# Fitting a nanobody to an actinomycete AMP-binding enzyme

A surface that mixes charged side chains with nonpolar ones poses an awkward chemical problem. A binder has to cover the greasy groups without stripping water from charges or backbone carbonyls that it cannot supply with a partner. Here that surface belongs to an AMP-binding enzyme from Actinomycetes, possibly just one domain of it, and the binder is a 115-residue nanobody.

Target: MYPAEVEKAILADPDILECAVIGVPDYRWGEVGRAVLVPRPGADVGPEKVLASLADRLARYKIPKSAVLAAEIPRNAAGKILKTRLREEYGMP

Starting nanobody: QVQLQESGGGLVQPGGSLRLSCAASGSIISSYNMGWYRQPPGKQREWVATIFRLGAINYADSVKGRFAISRDNAKNTVYLQMNDLKPEDTAVYYCNAYRNGRNSWGQGTQVTVSS

Predicted structure:
């Protein structure tokens, strides 16, 4: 899984305020990527369209299998993304 | 722990509407991310919509603008209003409750869209 590279590619979209890529369980592949996207206020973000836009910039196997819209991405005081909390909140199938 | 029972499926003509219900017992749905999934004939189950614990709502692009997920915490029930139904919406629809890495699933309700 390639979280930093994928996150950088997603953040090139001006409608995305912040994002994080987490690993989620998949019965076929063991673990697949999910992009958690926070849209900028007023932006109409389509999660599947965001993923489709990555095909021009990333190899297919690096692209997350799913994306979800979230209100915020939790971080600690040092600014580090709390991925355990993200998986607990957004790790649904 | 939480037990889910879907209802409201049926046969409907293209362009019609259905409202699915997912009644929950054994736990309070306000503490879960609640979702709808569907399995079309001969295909894998696919995500349809989620209403997150804190109220954010996400839809698959194929249903956005036609389907609306909601919940009634007092009735411990999640709904999927399906409008402008198309033959490709034909599937068994499943309710899901997700909390802390654990999934609970209903048994499913059949939706058939056919002339």
């Amino acid at each position: 899984m390639y979280p930093a590279e994928v996150e950088k590619a997603i953040l090139a979209d001006p409608d995305i305020l912040e994002c994080a890529v987490i690993g989620v369980p998949d019965y076929r592949w063991g673990e697949v990527g999910r992009a958690v996207l926070v849209p900028r206020p007023g932006a109409d973000v389509g999660p599947e369209k965001v993923l489709a836009s990555l095909a021009d910039r990333l190899a297919r196997y690096k692209i997350p299998k799913s994306a979800v819209l979230a209100a915020e991405i939790p971080r600690n005081a040092a600014g580090k993304i709390l991925k355990t909390r993200l998986r607990e909140e957004y790790g649904m199938p | 722990q939480v037990q889910l029972q879907e209802s409201g499926g049926g046969l409907v003509q293209p362009g019609g509407s259905l409202r699915l219900s997912c009644a929950a017992s054994g736990s309070i749905i306000s503490s879960y991310n609640m979702g709808w999934y569907r399995q079309p004939p001969g295909k894998q189950r696919e995500w349809v919509a989620t209403i997150f614990r804190l109220g954010a709502i996400n839809y698959a692009d194929s249903v956005k603008g036609r389907f609306a997920i909601s919940r009634d915490n007092a009735k411990n029930t999640v709904y999927l209003q399906m409008n402008d139904l198309k033959p490709e919406d034909t599937a068994v629809y499943y309710c899901n409750a997700y909390r802390n890495g654990r999934n609970s699933w209903g048994q499913g309700t059949q939706v058939t869209v056919s002339s």

All structures and binding outcomes here are computed, and none is measured experimentally. Numbering runs sequentially along each chain, with no antibody scheme. Every change is made in the nanobody, and each variant is compared with the template, meaning the best design so far. The starting nanobody has no reliably modelled position on the target.

## 1. N58A

Think of N58A as a predicted upgrade to binding. With Asn58 in CDR2 the nanobody cannot be placed reliably; with Ala58 it settles, and the methyl group grazes the target's Arg34 and Val68, a strand residue. So light a contact hardly explains the gain, though a small nonpolar group may be easier to accommodate here than an amide. This variant becomes the template.

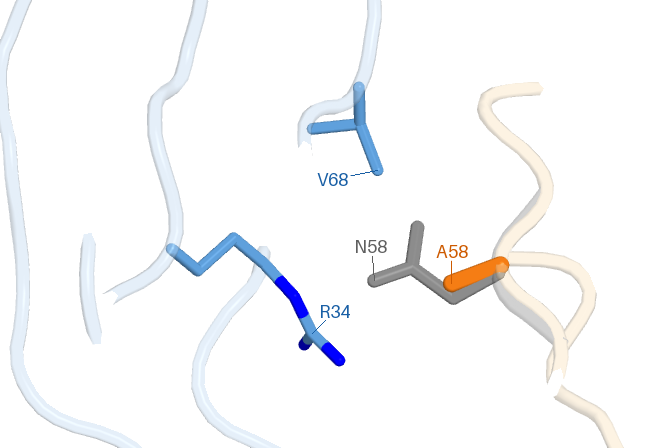
N58A near target Arg34 and Val68, with the old binder laid onto the new pose, the old side chain gray, the new one orange and target residues blue. The close-ups each come from a single predicted structure, whose polar contacts are dashed; some don't hold up in repeat predictions, and the text doesn't count them.

## 2. L54P

It seems from the prediction that the L54P variant binds much less strongly than the template. Leu54, in CDR2, brushes the target's helical Glu89 and Tyr90, whereas the proline variant has no dependable pose. Proline restricts the backbone and removes its NH, which the loop may not tolerate in this background. Leucine stays.

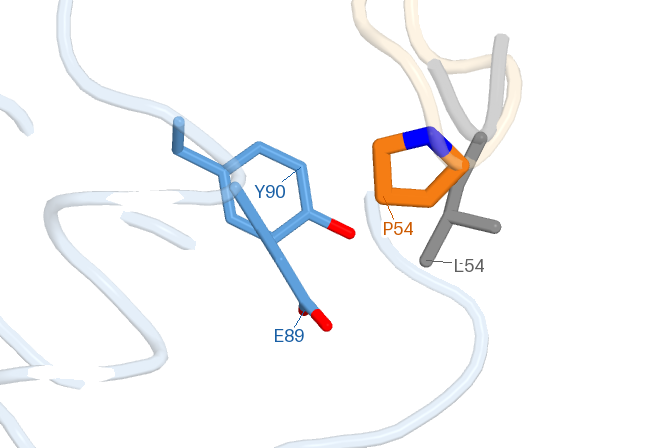
L54P beside target Glu89 and Tyr90.

## 3. Y98F

If Y98F is applied, predicted binding falls sharply. Tyr98, in CDR3, rests on the target's Met92, and with phenylalanine the complex becomes uncertain. Only a hydroxyl is removed, so the ring's size or polar edge may matter, although no hydrogen bond is seen to account for it. The template keeps tyrosine.

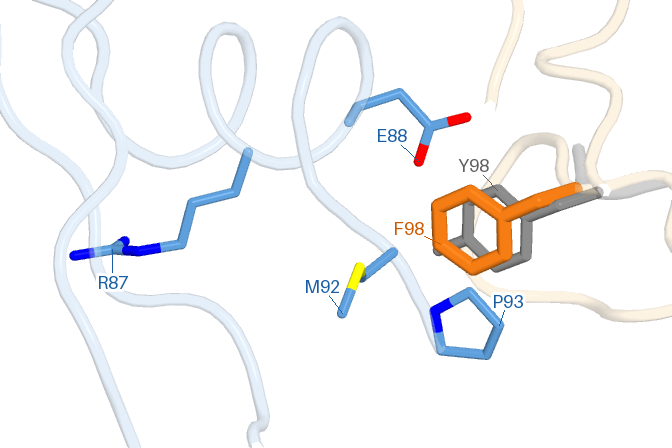
Y98F with target Arg87, Glu88, Met92 and Pro93.

## 4. G101T

In the model, G101T appears to compromise binding severely. Gly101 in CDR3 makes no consistent contact with the target, yet threonine leaves the nanobody without a clear placement. The contacts offer no explanation; perhaps the loop needs a backbone conformation that a β-branched residue resists. Glycine is retained.

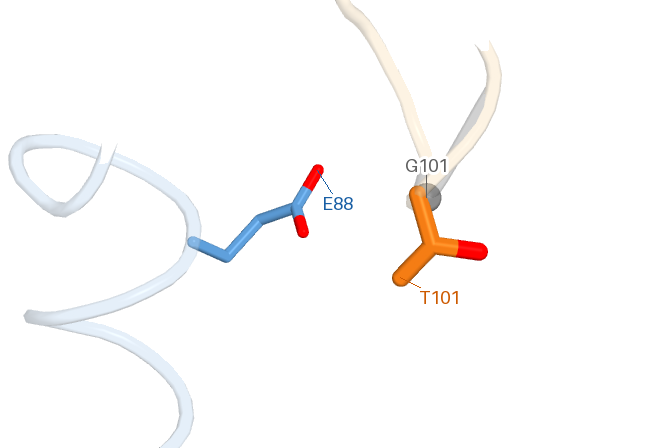
G101T near target Glu88, with the variant laid onto the earlier design's pose.

## 5. N103S

N103S is predicted to be highly favorable for binding. Asn103 in CDR3 has no lasting contact, and Ser103 only skims Pro93, the last residue of the target chain. The larger differences lie elsewhere: the nanobody's Asn96 now packs against Pro93, its Tyr98 against Gly91 and its Phe52 against Arg34. The smaller side chain plausibly lets the target's tail settle against CDR3. This is the new template.

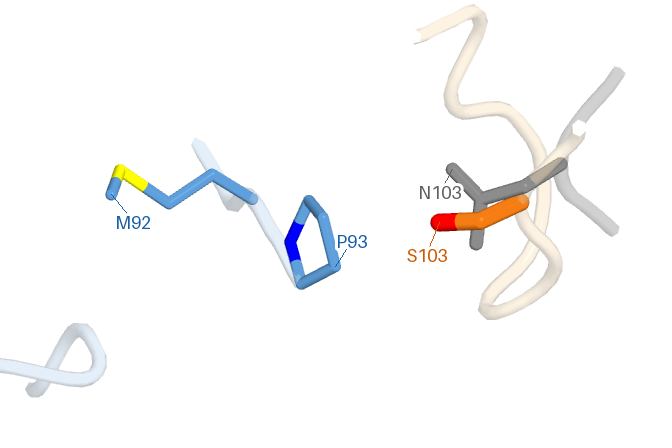
N103S next to target Met92 and Pro93.

## 6. S31L/L54P/A58N/Y98W

Think of S31L/L54P/A58N/Y98W as a step up in predicted binding. Position 31 in CDR1 makes no regular contact as either serine or leucine. Pro54 sits against the target's Glu89 and Tyr90, which leucine only brushed. Ala58 lightly touched target Arg34, Ser66 and Val68; the restored Asn58 lies on Val68 and Leu69 and hydrogen-bonds to the Leu69 backbone. Trp98 keeps tyrosine's contacts with target Gly91, Met92 and Pro93, and its larger ring also reaches Glu88.

Elsewhere, the nanobody's Asn33 gains a hydrogen bond to the Glu88 backbone, and its Phe52 trades Arg34 for Met92. Its Glu46 and Ala56 leave target Tyr27 and Val68, respectively, while its Asp61 comes close to the like-charged Glu48.

No single change can take the credit. Pro54 and Asn58 each fared worse than the alternative earlier, so their effects may depend on the surrounding sequence. All four changes pass into the template.

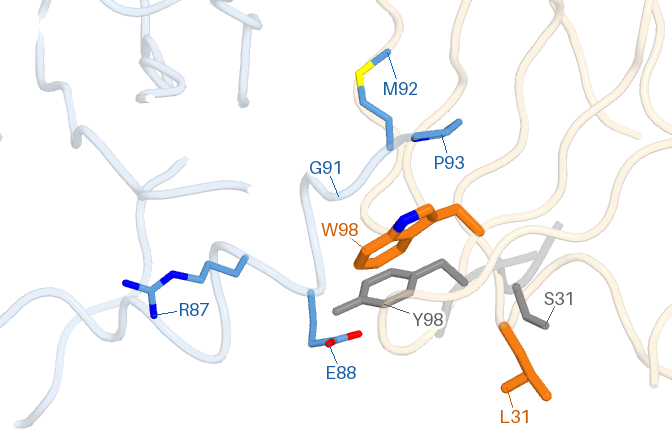
Y98W and S31L, with target Arg87, Glu88, Gly91, Met92 and Pro93.

## 7. F52I

The F52I variant seems, as modelled, to bind far more weakly than the template. Phe52 in CDR2 spans the target's Val68, Tyr90 and Met92, whereas isoleucine loses Val68. The nanobody's Asn33 also gives up its hydrogen bonds to the Glu88 and Gly91 backbones, and its Trp47 leaves Met92. New bonds from nanobody Tyr37 and Trp98 to the target backbone do not compensate. The flat ring seems needed to bridge strand and helix, and Phe52 stays.

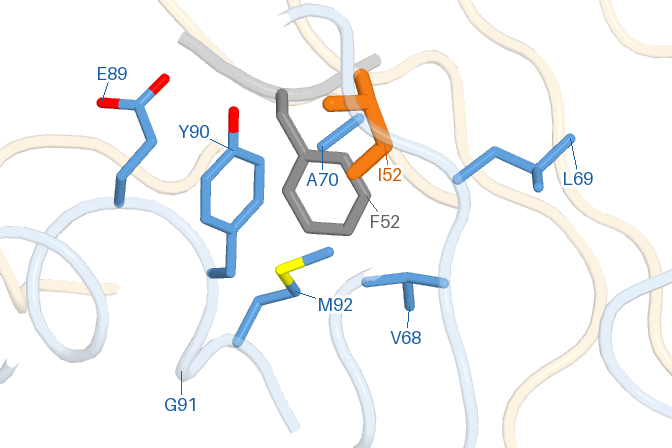
F52I among target Val68, Leu69, Tyr90 and Met92.

## 8. N100G

With N100G applied, binding is expected to drop steeply. Asn100 in CDR3 hydrogen-bonds through its backbone to the target's Glu88, which glycine merely grazes. Nanobody Trp98 gains a bond to the Glu88 backbone, but Asn33 loses its bonds to Glu88 and Gly91, and Trp47 comes off Met92. Since glycine has the same backbone atoms, added flexibility is a likely culprit. The change is dropped.

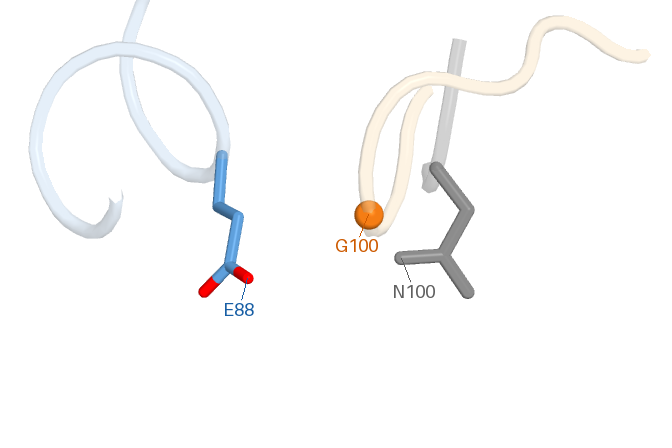
N100G beside target Glu88.

## 9. P54Q/N58Y/R99I/S103P

By the calculation, P54Q/N58Y/R99I/S103P appears to damage binding badly. No trustworthy pose remains. The changes replace CDR2's Pro54, which lay on target Glu89 and Tyr90, and Asn58, whose amide bonded to the Leu69 backbone. In CDR3 they remove Arg99 and Ser103, which lightly touched Glu88 and Pro93. Losing the amide or stiffening CDR3 with proline could each hurt, but the effects cannot be separated. None is kept.

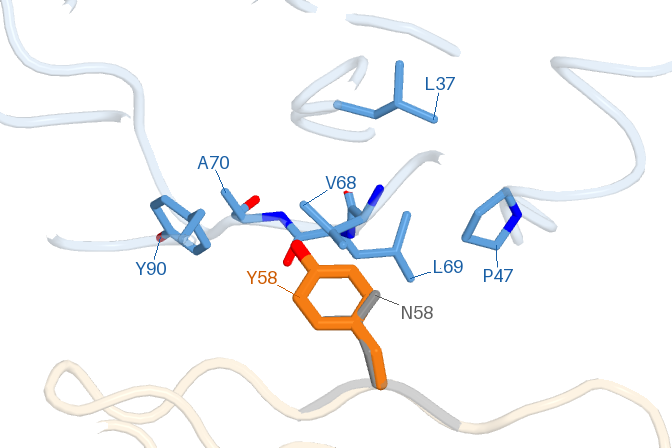
N58Y near target Pro47, Val68, Leu69 and Tyr90, with the variant laid onto the earlier design's pose.

## 10. P54K

P54K is strongly unfavorable for predicted binding. A lysine beside the target's Glu89 sounds attractive, but it abandons proline's contacts with Glu89 and Tyr90 and just reaches Glu72. The nanobody shifts: its Lys64 forms a salt bridge with target Glu48 and its Gln44 meets Tyr27, while Asn33 releases Glu88 and Gly91, and Trp47 releases Met92. Close packing seems worth more here than complementary charge, so proline remains.

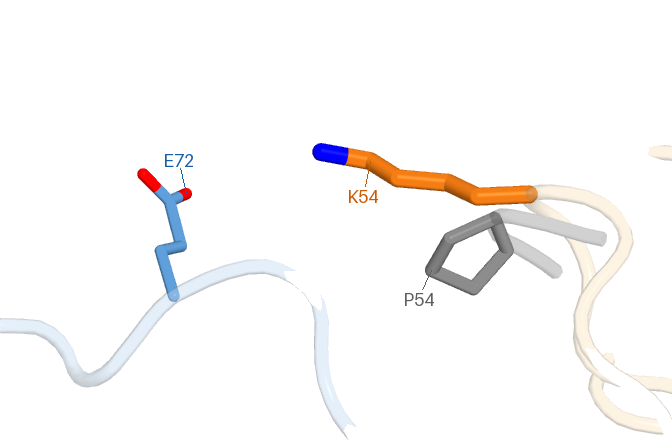
P54K near target Glu72, with the old binder laid onto the new pose.

## 11. T50D/F52Y/N58L/G101A

Think of T50D/F52Y/N58L/G101A as a major downgrade in the prediction. The nanobody can no longer be positioned with confidence. Asp50 puts a charge where CDR2's threonine skimmed target Met92, and Tyr52 adds a hydroxyl to the ring lying on Val68, Tyr90 and Met92. Leu58 cannot reproduce the amide's bond to Leu69, and Ala101 adds a methyl where glycine brushed Glu88. Any of these could contribute, and the template is unchanged.

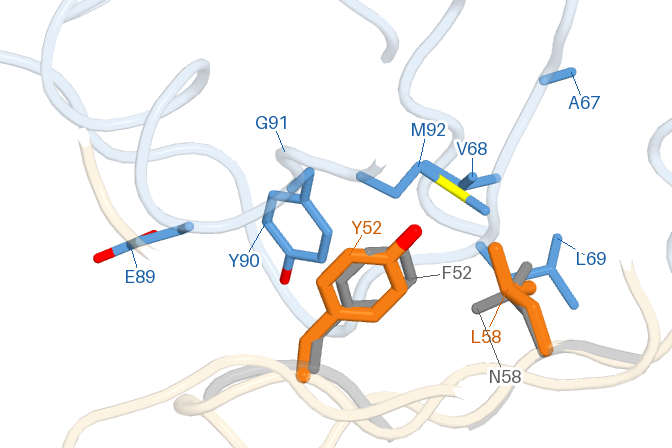
F52Y and N58L near target Val68, Leu69, Tyr90 and Met92, with the variant laid onto the earlier design's pose.

## 12. S103I

It seems that the S103I variant binds far less well than the template in the model. Serine's light touch on target Pro93 disappears, and isoleucine finds no stable contact of its own. The nanobody's framework Tyr37 also loses Pro93, and its Asn33 loses the bonds to Glu88 and Gly91. As with asparagine, a side chain larger than serine may keep the tail from seating. Serine stays.

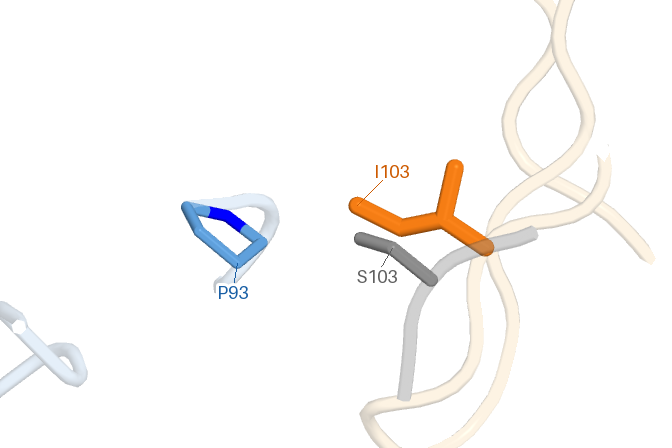
S103I with target Pro93.

## 13. P54V

If P54V is introduced, predicted binding stays about level. Valine lies against the target's Glu89 and Tyr90 just as proline does, and the nanobody's Thr50 settles more firmly on Met92. Both side chains are compact and nonpolar, which suggests that proline's ring is not essential. With no clear gain, the template keeps Pro54.

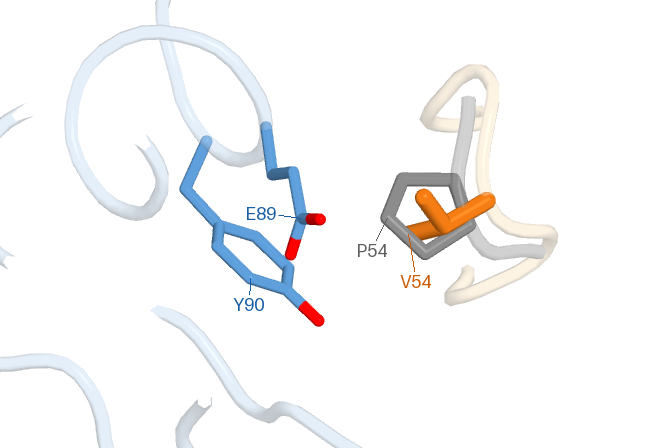
P54V beside target Glu89 and Tyr90.

## 14. P54L

According to the model, P54L appears to weaken binding greatly. Leucine loses proline's packing on target Glu89 and Tyr90 and holds no other contact. Nanobody Tyr37 and Trp98 gain hydrogen bonds to the target backbone, but Asn33 lets go of Glu88 and Gly91, and Trp47 of Met92. Leucine outperformed proline in an earlier template, so the preference for a compact residue probably belongs to the present arrangement. Proline is retained.

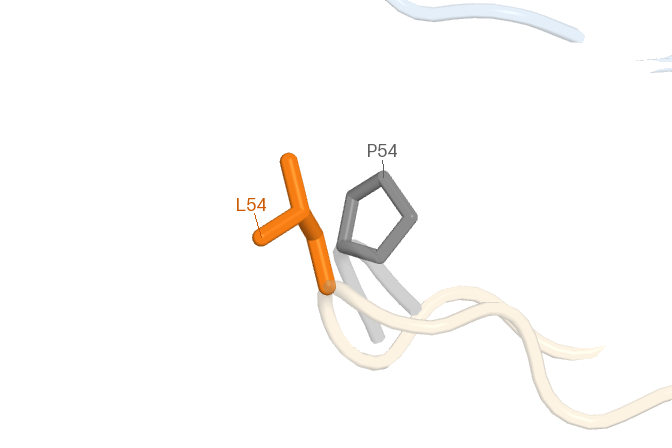
P54L, with the old binder laid onto the new pose and no target residue close enough to be drawn.

## 15. F52Q

F52Q is computed to be very unfavorable for binding. It replaces the ring covering the target's Val68, Tyr90 and Met92 with a flexible polar chain, and no convincing pose survives. An amide is presumably costly to bury against that largely nonpolar patch. Phe52 remains.

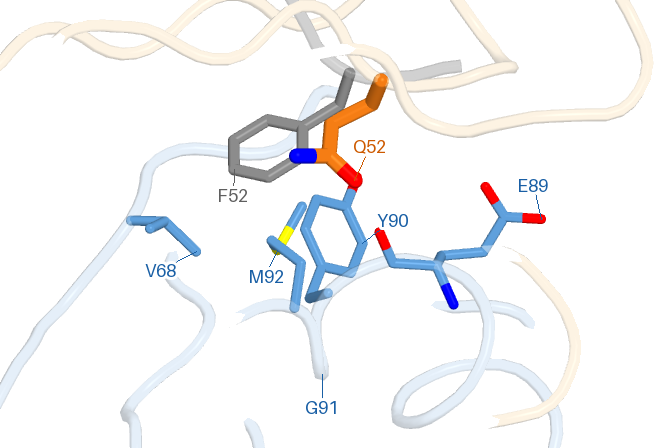
F52Q among target Val68, Tyr90 and Met92.

## 16. N100I

Think of N100I as roughly neutral for predicted binding. Isoleucine packs against the target's Glu88, in place of the backbone hydrogen bond that asparagine made there. Taken with the glycine result, this suggests that the position needs a side chain to steady the loop or meet Glu88, but not specifically an amide. The template keeps Asn100.

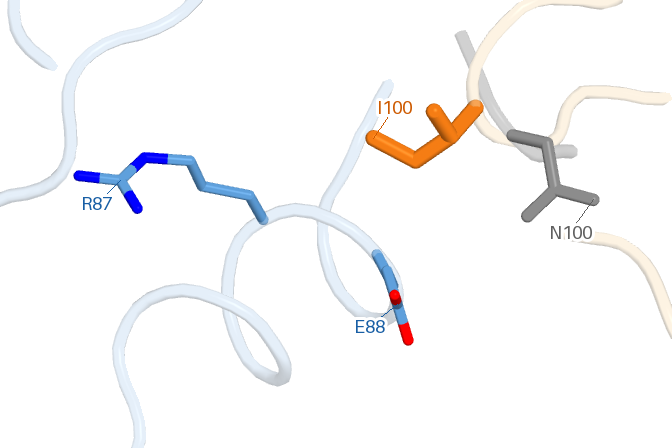
N100I near target Arg87 and Glu88.

## 17. F52Y

The F52Y variant seems to bind much more weakly than the template, going by the prediction. Tyrosine still covers the target's Val68, Tyr90 and Met92, and the nanobody's Thr50 gains packing on Met92. However, its Asn33 loses the bonds to Glu88 and Gly91, and its Tyr37 leaves Pro93. The ring's own contacts do not explain the loss; the hydroxyl may nudge the tail out of register. The change is not adopted.

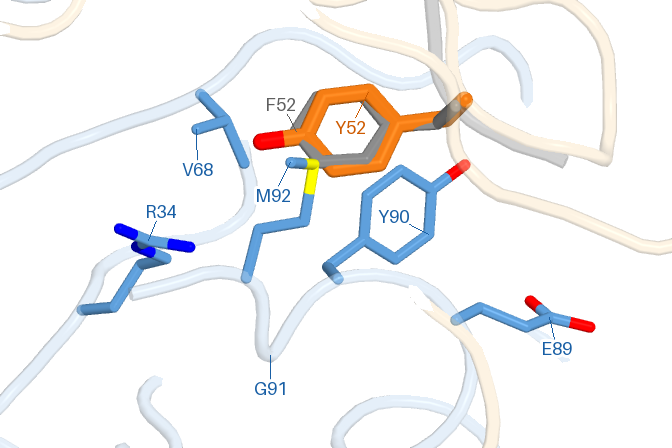
F52Y with target Arg34, Val68, Tyr90 and Met92.

## 18. S103V

If S103V is made, modelled binding goes down markedly. Valine fails to keep serine's slight contact with target Pro93, and the losses at nanobody Asn33 and Tyr37 match those with isoleucine. The nanobody's Arg53 also approaches the target's like-charged Arg85. Even a modest branched side chain seems to fit poorly here, and serine is kept.

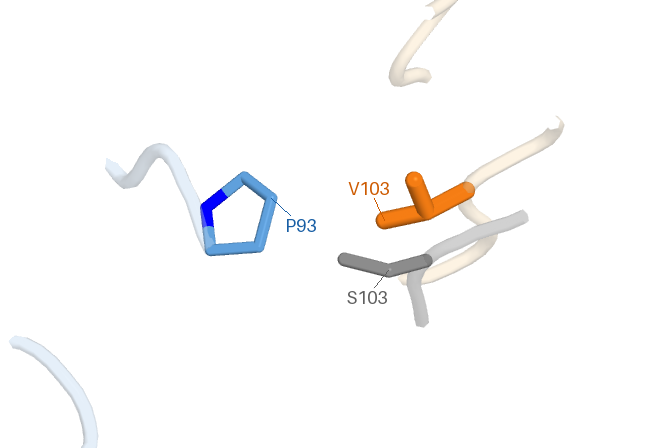
S103V with target Pro93.

## What this target wants from a binder

The best design is variant 6, which differs from the start by S31L/L54P/Y98W/N103S. Its interface is modelled confidently, and its predicted binding is far better than the starting nanobody's.

Final nanobody: QVQLQESGGGLVQPGGSLRLSCAASGSIISLYNMGWYRQPPGKQREWVATIFRPGAINYADSVKGRFAISRDNAKNTVYLQMNDLKPEDTAVYYCNAWRNGRSSWGQGTQVTVSS

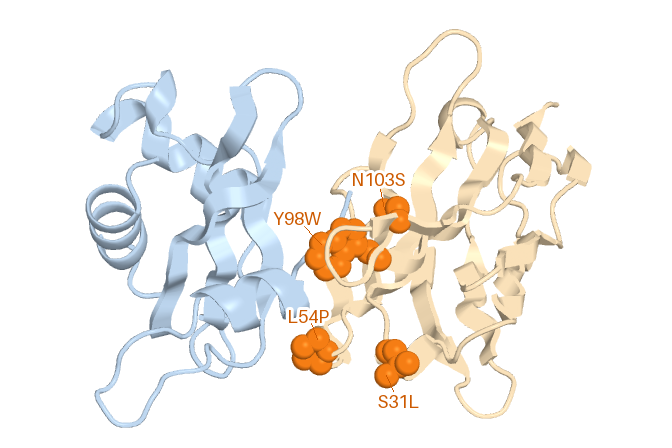
The final complex, with the target pale blue, the binder pale orange and side chains that differ from the start as orange spheres.

The predictions favor a binder that cradles the end of the target chain, from Glu88 to Pro93, while reaching the strand at Val68 and Leu69. On the nanobody, Asn33 in CDR1 hydrogen-bonds to the backbone of target Glu88, Glu89 and Gly91, and many of the poorer variants partly undo this grip. Framework Trp47 covers Met92, while Tyr37, Asn96 and Trp105 surround Pro93. These nanobody positions are never varied, so their importance is inferred from contacts.

In CDR2, the models favor phenylalanine at 52 over isoleucine, glutamine and even tyrosine. Position 54 suits compact proline or valine in the final setting, and not lysine or leucine. Asn58 offers an amide to the target's strand backbone, though its benefit is not isolated.

In CDR3, the predictions favor a large aromatic with a polar group at 98, either tyrosine or tryptophan. They accept asparagine or isoleucine at 100, and prefer glycine at 101 and a small serine at 103. The changes to avoid are glycine at 100, branched residues at 101 or 103, and added charge at the expense of packing. Although the site is acidic, its predicted grip rests mainly on nonpolar fit and hydrogen bonds to the target's backbone.